# An antibody Fv against a Pseudomonas PilZ domain

The starting design is an antibody Fv that lies across strands, loops and a helix of a PilZ domain-containing protein from Pseudomonas. Every effect on binding described here comes from computation on modelled structures, with nothing measured.

Target: MSEHRKSFRIKITHDSFGECLGETRNLSPTGVYVQHPRLASLPKGAVVYGQVQDLPTGAPRVRMEVVTVDAEGIGLRYL

Starting design: VH: QVQLVQSGAEVKKPGASVKVSCKAFGYTSTNSAIHWVRQAPGQGLEWVGWILIDNGNTNYAQKFQGRVTMTRDTSISTAYMELSRLRSDDTAVYYCARDNSLTASLEIWGQGTMVTVSS VL: DIQMTQSPSSVSASVGDRVTIACRASESVSFFLNWYQQRPGKAPQLLIYAADNLQSGVPSRFSGSGSGTDFTLTINSLQPEDFATYYCQQHFKKPFTFGGGTKLEIK

The two are predicted to dock like this:
């Protein structure tokens, strides 16, 4: 297991696709970048719910807003 | 269970267009995409593009940009792929496939439609 | 575009053998790697999704491994019905490219 990659699997929920399982990057106190090919179809300002999946105790379901979109995924800020 | 049934084989001349249909039977979901994948005789699989069922948004592989149009009619659970200005190297079996966004995979495939382009 | 390279392009093996097929991506695809089986004259069928998850109904002799750029499909105890062509596909970045295929012949 590589320690250099601080990433988690995160389930993103939005009405346009239901659920997808993406990979986090740049997880921070203010936001996260998530990679998944369906996420790049969301517009800036869209609201999603995200829930990190790789924690033994579970994680809260967090409401987030799309602030950046690129070909591989989206940047989200916590709401 | 979901099943995808495609329209029948087509024979076309160079320069013509073809429109292939892909009808879904069984349980229906609007949160999937329909992908189109082709396979020339004796060759591998090639991704052509996708259409998101929810909103009709499309993405096409660059080599098909400008020649392919993907549409859907949700009232009859049918997706379409139209390929124009056909060339002999467009001869292939064209598959539709429904993805699963949670697994990021092509879970259900149609039977394929042979399109033959010859003079 | 992300290029997917499979090796070998073909392999001959006997019933009961262990066969491995490699797939390499030209850049990282994380865990977004699928394996498909295509029997002659048939549509492809999903075997493995997300690198190492066995699709429902697929025999347990199939397994997948890898992440990033290097992936492997393994068939333990090859059966006559496993005669087919196998394709990897990345589902990370459009266009969702396939490997060139590996033809498995039973001898």
């Amino acid at each position: 297991m590589s320690e250099h990659r601080k990433s988690f699997r995160i389930k993103i929920t939005h009405d346009s696709f239901g659920e997808c399982l993406g990979e986090t990057r740049n997880l921070s106190p203010t936001g996260v970048y998530v990679q998944h090919p369906r996420l790049a179809s969301l517009p800036k300002g869209a609201v999603v719910y995200g829930q990190v999946q790789d924690l033994p105790t579970g994680a809260p379901r967090v409401r987030m807003e799309v602030v950046t979109v690129d070909a591989e995924g989206i940047g989200l800020r916590y709401l | 269970q979901v099943q995808l049934v495609q329209s029948g084989a087509e024979v076309k001349k160079p320069g013509a267009s073809v429109k292939v249909s892909c009808k879904a039977f069984g349980y229906t979901s609007t949160n999937s995409a329909i992908h189109w994948v082709r396979q020339a005789p004796g060759q591998g699989l090639e991704w052509v593009g996708w259409i998101l069922i929810d909103n009709g948004n499309t993405n096409y592989a660059q080599k098909f940009q400008g020649r392919v149009t993907m549409t859907r009619d949700t009232s009859i659970s049918t997706a379409y792929m139209e390929l124009s200005r056909l060339r002999s190297d467009d001869t292939a079996v064209y598959y539709c496939a429904r993805d699963n966004s949670l697994t990021a995979s092509l879970e259900i495939w149609g039977q394929g439609t042979m399109v033959t382009v010859s003079s | 575009d992300i290029q997917m390279t499979q090796s070998p392009s073909s392999v001959s093996a006997s019933v009961g053998d262990r066969v491995t097929i490699a797939c390499r991506a030209s850049e990282s695809v994380s865990f977004f790697l699928n394996w498909y089986q295509q029997r002659p004259g048939k549509a492809p069928q999903l075997l493995i999704y997300a690198a190492d998850n066995l699709q429902s109904g697929v025999p347990s002799r199939f397994s997948g491994s890898g992440s990033g750029t290097d992936f492997t499909l393994t068939i333990n105890s090859l059966q006559p019905e496993d005669f087919a062509t196998y394709y990897c596909q990345q589902h990370f970045k459009k266009p969702f490219t396939f490997g060139g295929g590996t033809k498995l012949e039973i001898k």

Binder residues carry H: (heavy chain) or L: (light chain), and unprefixed residues belong to the target. Numbering is sequential along each chain.

H:Trp50, H:Leu52 and H:Ser101 surround the target's helical Arg38, which forms a salt bridge with H:Asp99. L:Phe96 rests against neighbouring Pro37. H:Leu102 lies on the strand at Glu19 and Cys20, while L:Lys93 pairs with Glu72.

## The target's loops, helix and strand edge

Q: Design 1 combines H:p.Asp54Lys in CDR-H2 with L:p.Phe92Leu in CDR-L3. How does it compare with the start?

A: Predicted affinity rises sharply, making this the reference, the design on which further mutations are built. The aspartate only grazed Ser16, whereas H:Lys54 lies against it and hydrogen-bonds to the Asp15 backbone. L:Leu92 keeps the phenylalanine's contact with Gln35 and adds His36 and Glu72. A positive charge may suit acidic Asp15, and leucine may fit more closely, but the two effects cannot be separated.

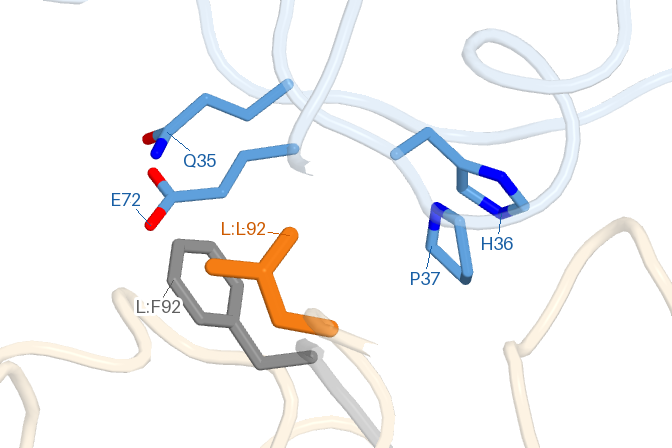
L:p.Phe92Leu beside Gln35, His36, Pro37 and Glu72, with the old side chain gray, the new one orange and target residues blue. These views use one predicted model apiece and draw its polar contacts as dashes; the text follows the consensus of the predictions, so the two can differ.

Q: What follows from H:p.Leu52Asn in CDR-H2 and H:p.Ser101Lys in CDR-H3, in design 2?

A: The pair is predicted to be strongly deleterious. In the reference, both positions touch Arg38, and H:Ser101 hydrogen-bonds to the backbone of Phe17 and Glu19. The variant cannot be placed reliably, so its contacts are unknown. A long, positive lysine plausibly fits poorly beside Arg38, though either mutation could contribute.

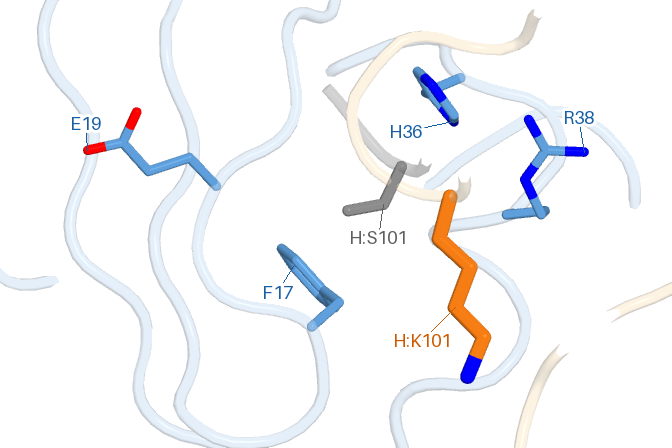
H:p.Ser101Lys with Phe17, Glu19, His36 and Arg38.

Q: Design 3 makes L:p.Lys94Leu in CDR-L3. What is its effect?

A: It is expected to help and joins the reference. The lysine only skimmed Pro37 and Ser41, while leucine settles against Pro37, whose nonpolar ring probably prefers a hydrocarbon partner. H:Trp50 also reaches Pro37 and H:Leu102 reaches Lys11, although H:Asn31 and H:Leu52 loosen their hold on Arg38.

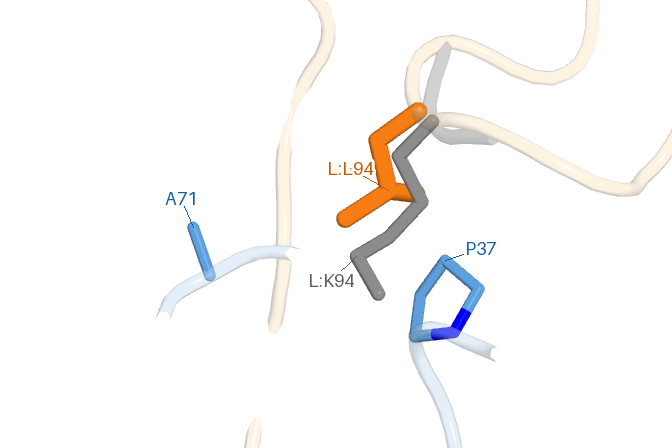
L:p.Lys94Leu near Pro37 and Ala71, with the old binder laid onto the new pose.

Q: How does design 4 fare with H:p.Leu102Ile in CDR-H3?

A: Predicted affinity falls, so leucine stays. Isoleucine preserves the backbone-to-backbone hydrogen bonds with Glu19 and Leu21 but gives up Lys11 and Cys20, and L:His91 loses a hydrogen bond to His36. Branching nearer the backbone seems to cover less of the strand surface.

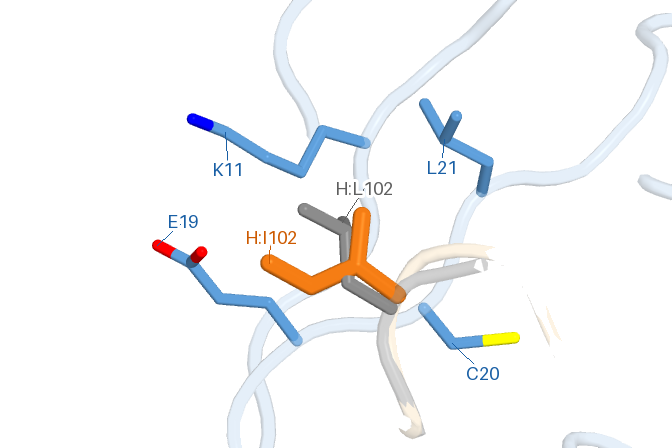
H:p.Leu102Ile with Lys11, Glu19, Cys20 and Leu21.

## The flanks at Arg9 and Asp15

Q: Design 5 introduces L:p.Ala50Gln in CDR-L2. What happens?

A: It is a better predicted binder and becomes the reference. Alanine hardly reached Arg9. Glutamine hydrogen-bonds to it and leans on Leu21, suggesting that a longer side chain with a polar tip fills unused space.

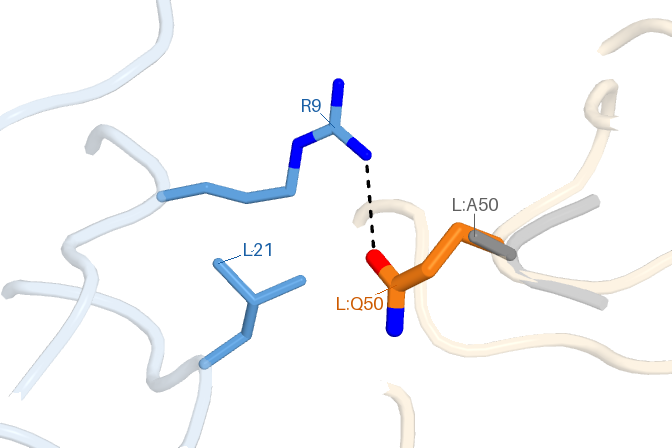
L:p.Ala50Gln with Arg9 and Leu21.

Q: Design 6 pairs H:p.Asn31His in CDR-H1 with L:p.Phe31Tyr in CDR-L1. What is the result?

A: The pair is predicted to be neutral and is not kept. Histidine retains the asparagine's contact with Phe17, adding Gly18 and a hydrogen bond to the Asp15 backbone. Tyrosine meets Arg9 as phenylalanine did, with no new target bond from its hydroxyl.

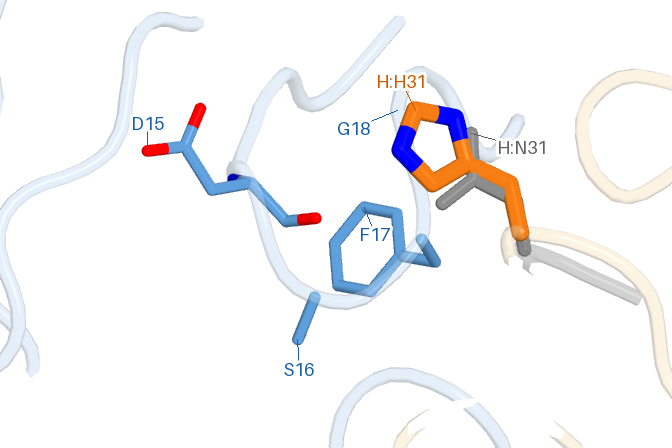
H:p.Asn31His with Asp15, Ser16, Phe17 and Gly18.

Q: What does H:p.Asn31His do alone, in design 7?

A: Predicted affinity is about unchanged, and the reference stands. The same Asp15 hydrogen bond and Gly18 contact appear. Perhaps the bond only repays the cost of displacing water.

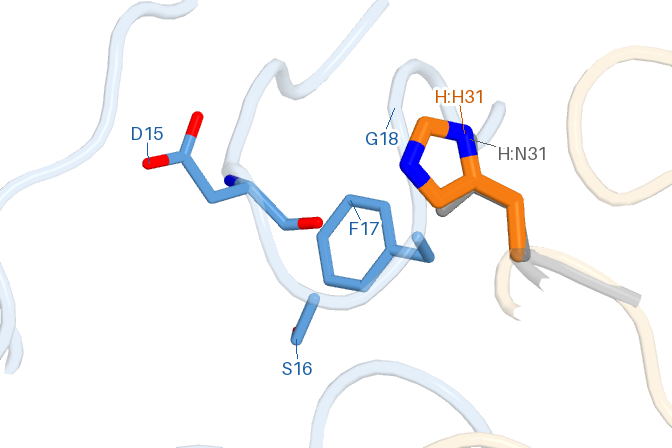
H:p.Asn31His alone, beside Asp15, Ser16, Phe17 and Gly18.

## From Gln35 to Arg38, and the adjoining strands

Q: Design 8 combines H:p.Ser101Val in CDR-H3 with L:p.His91Ser and L:p.Lys93His in CDR-L3. How does it compare?

A: It is a much poorer predicted binder. Valine touches Phe17 and Arg38 but lacks the hydroxyl that bonded to the target backbone. L:Ser91 loses the backbone hydrogen bond to His36, and L:His93 meets Glu72 without a salt bridge. The bridge from H:Asp99 to Arg38 also disappears. These polar losses probably add up, but no single mutation can be blamed.

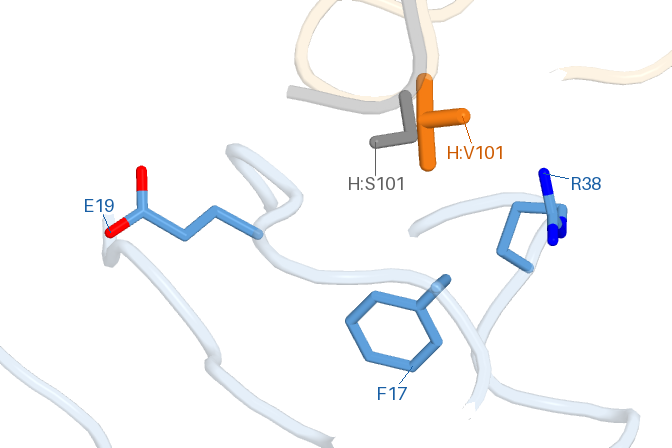
H:p.Ser101Val with Phe17, Glu19 and Arg38.

Q: What comes of L:p.Phe96Val in CDR-L3, in design 9?

A: Predicted affinity falls steeply. Phenylalanine rested on Pro37, whereas valine makes no lasting contact with the target, and H:Trp50 leaves Pro37 too. The large ring appears to hold together the nonpolar cluster around the proline.

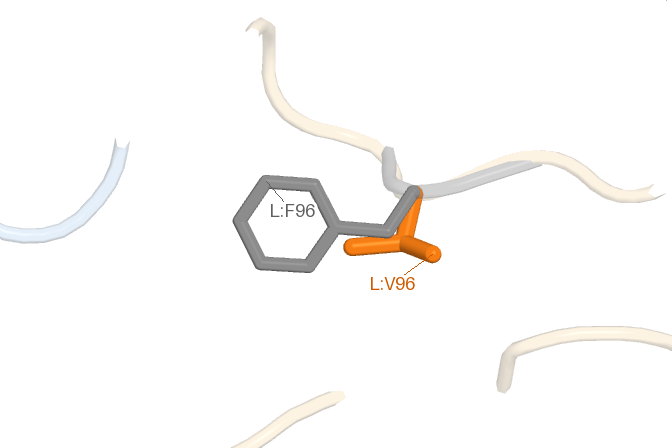
L:p.Phe96Val, with the old binder laid onto the new pose.

Q: Design 10 carries L:p.Phe31Tyr and L:p.Leu92Tyr. What do the two tyrosines do?

A: They are expected to hurt considerably. L:Tyr92 adds hydrogen bonds to Gln35, which leucine simply touched, but L:Tyr31 leaves Arg9, L:Phe32 leaves Leu21 and H:Ser101 no longer presses against Arg38. Since L:Tyr31 was tolerated in design 6, bulk at L:92 is the likelier cause, though it is not tested alone.

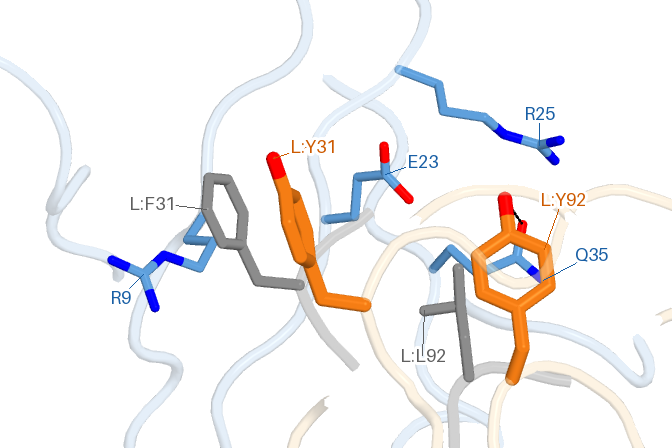
L:p.Leu92Tyr and L:p.Phe31Tyr with Arg9, Glu23, Arg25 and Gln35.

Q: How does L:p.Gln50Trp in CDR-L2 affect design 11?

A: It is predicted to be severely deleterious. The glutamine that engaged Arg9 and Leu21 is gone, and no dependable model of the complex emerges. A site with room for a flexible amide may be unable to hold a broad, rigid indole.

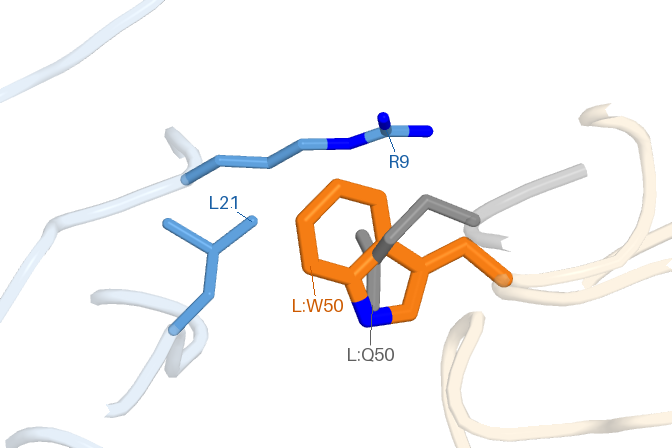
L:p.Gln50Trp with Arg9 and Leu21.

## Around the acidic Asp15, Glu23 and Glu72

Q: Design 12 joins H:p.Asn31His and H:p.Ser32Tyr in CDR-H1 with L:p.His91Asn in CDR-L3. What is the outcome?

A: Predicted affinity rises, and all three enter the reference. H:His31 again bonds to the Asp15 backbone. H:Tyr32, like serine, only brushes Arg38, and L:Asn91 keeps the backbone bond to His36. As H:His31 alone was neutral, the gain presumably needs at least one of the other mutations, but the contacts do not explain it.

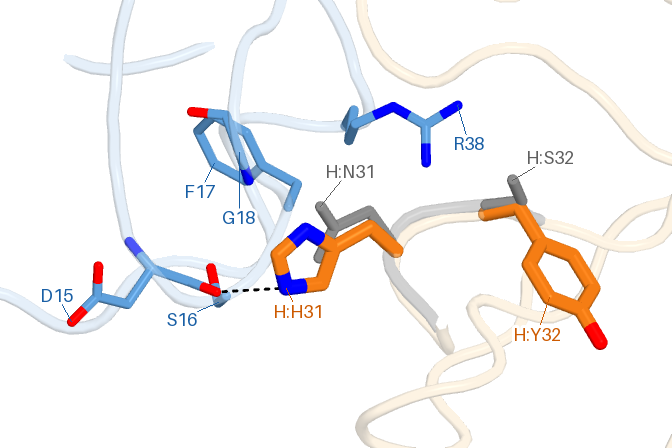
H:p.Asn31His and H:p.Ser32Tyr with Asp15, Ser16, Phe17, Gly18 and Arg38.

Q: Design 13 makes H:p.Leu52Gln and H:p.Lys54Asn in CDR-H2, plus L:p.Ser30Asp in CDR-L1. How does it fare?

A: This is a poorer predicted binder. H:Gln52 meets Arg38 more fully than leucine did, and H:Asn54 bonds to the backbone of Ser16 instead of Asp15. L:Asp30 replaces a hydrogen bond to Glu23 with a nearby negative charge. Repulsion there is a plausible cost, as is removing the lysine near Asp15.

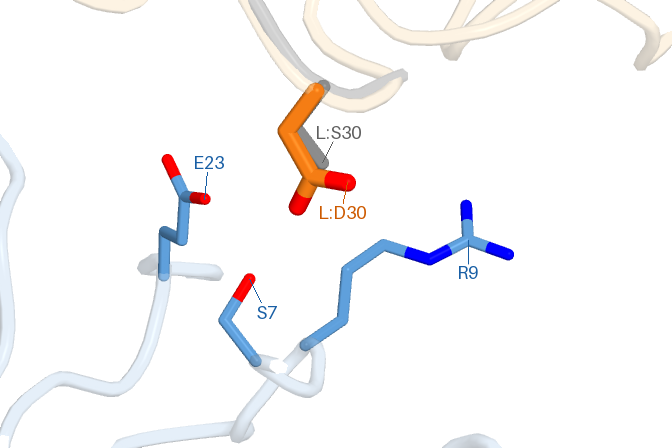
L:p.Ser30Asp with Ser7, Arg9 and Glu23.

Q: What is the effect of H:p.His31Arg in CDR-H1, in design 14?

A: The mutation is predicted to be neutral, so histidine stays. Arginine keeps the Phe17 contact and the Asp15 backbone bond, and adds a salt bridge with Asp15. The cost of ordering and desolvating a long, charged side chain may cancel that attraction.

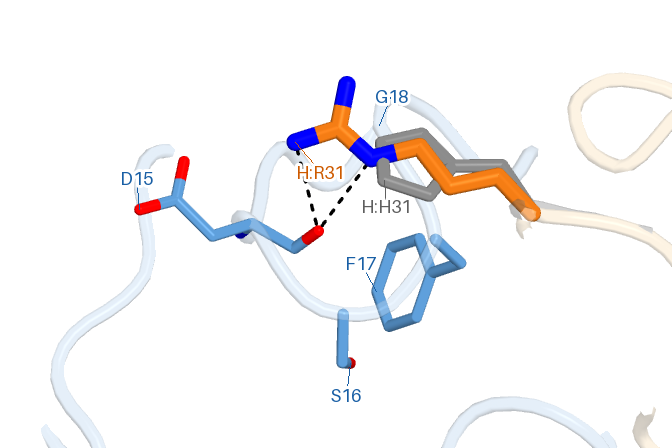
H:p.His31Arg with Asp15, Ser16, Phe17 and Gly18.

Q: Design 15 combines H:p.Asn100Glu in CDR-H3 with L:p.Leu92Tyr and L:p.Lys93Asn in CDR-L3. What happens?

A: Predicted affinity falls far below that of the reference. H:Asn100 had only a glancing contact with Arg38, while L:Leu92 touched Gln35 and L:Lys93 paired with Glu72. The variant's placement is too uncertain to reveal new contacts. Tyrosine at L:92 and loss of the L:93 charge echo designs 10 and 8, making both suspects.

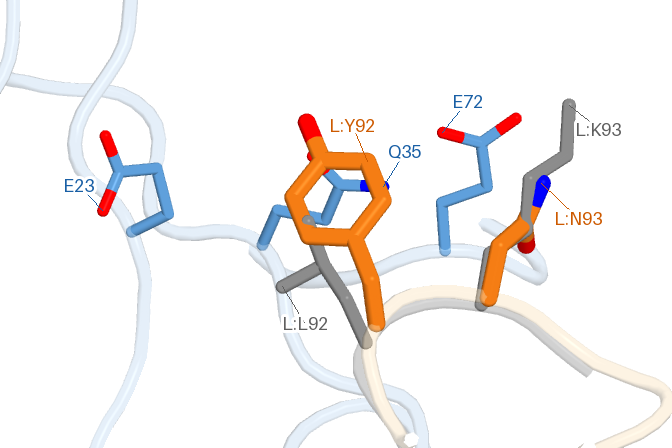
L:p.Leu92Tyr and L:p.Lys93Asn near Glu23, Gln35 and Glu72, with the variant laid onto the earlier design's pose.

## The whole interface

Design 12 is the best overall and a far better predicted binder than the start. It carries H:p.Asn31His, H:p.Ser32Tyr, H:p.Asp54Lys, L:p.Ala50Gln, L:p.His91Asn, L:p.Phe92Leu and L:p.Lys94Leu.

Final design: VH: QVQLVQSGAEVKKPGASVKVSCKAFGYTSTHYAIHWVRQAPGQGLEWVGWILIKNGNTNYAQKFQGRVTMTRDTSISTAYMELSRLRSDDTAVYYCARDNSLTASLEIWGQGTMVTVSS VL: DIQMTQSPSSVSASVGDRVTIACRASESVSFFLNWYQQRPGKAPQLLIYQADNLQSGVPSRFSGSGSGTDFTLTINSLQPEDFATYYCQQNLKLPFTFGGGTKLEIK

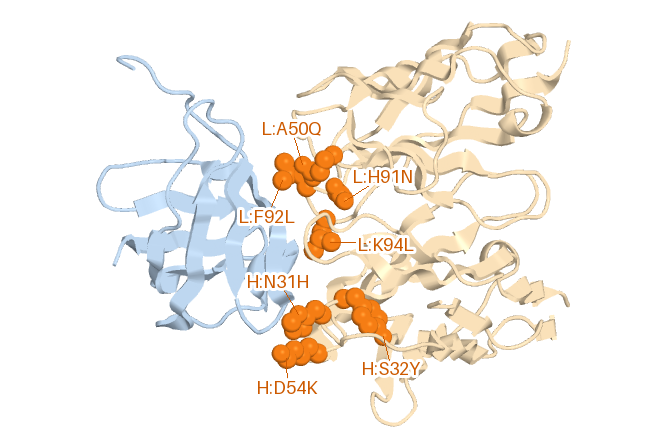
The final complex, with the target pale blue, the binder pale orange and side chains that differ from the start as orange spheres.

The predictions favor nonpolar cover for Pro37 from L:Phe96 and L:Leu94, leucine at H:102 along the strand, and glutamine at L:50 beside Arg9. Single mutations support each choice, and argue against valine at L:96, isoleucine at H:102 and tryptophan at L:50.

Less directly, they favor H:Trp50 and acidic H:Asp99 around Arg38, a small hydroxyl at H:101, leucine at L:92, and lysines at H:54 and L:93 near the acidic loops. H:31 accepts asparagine, histidine or arginine with little predicted difference. Combined mutations suggest avoiding larger residues at H:101, aromatic bulk at L:92, loss of the positive charge facing Glu72, and a negative charge facing Glu23.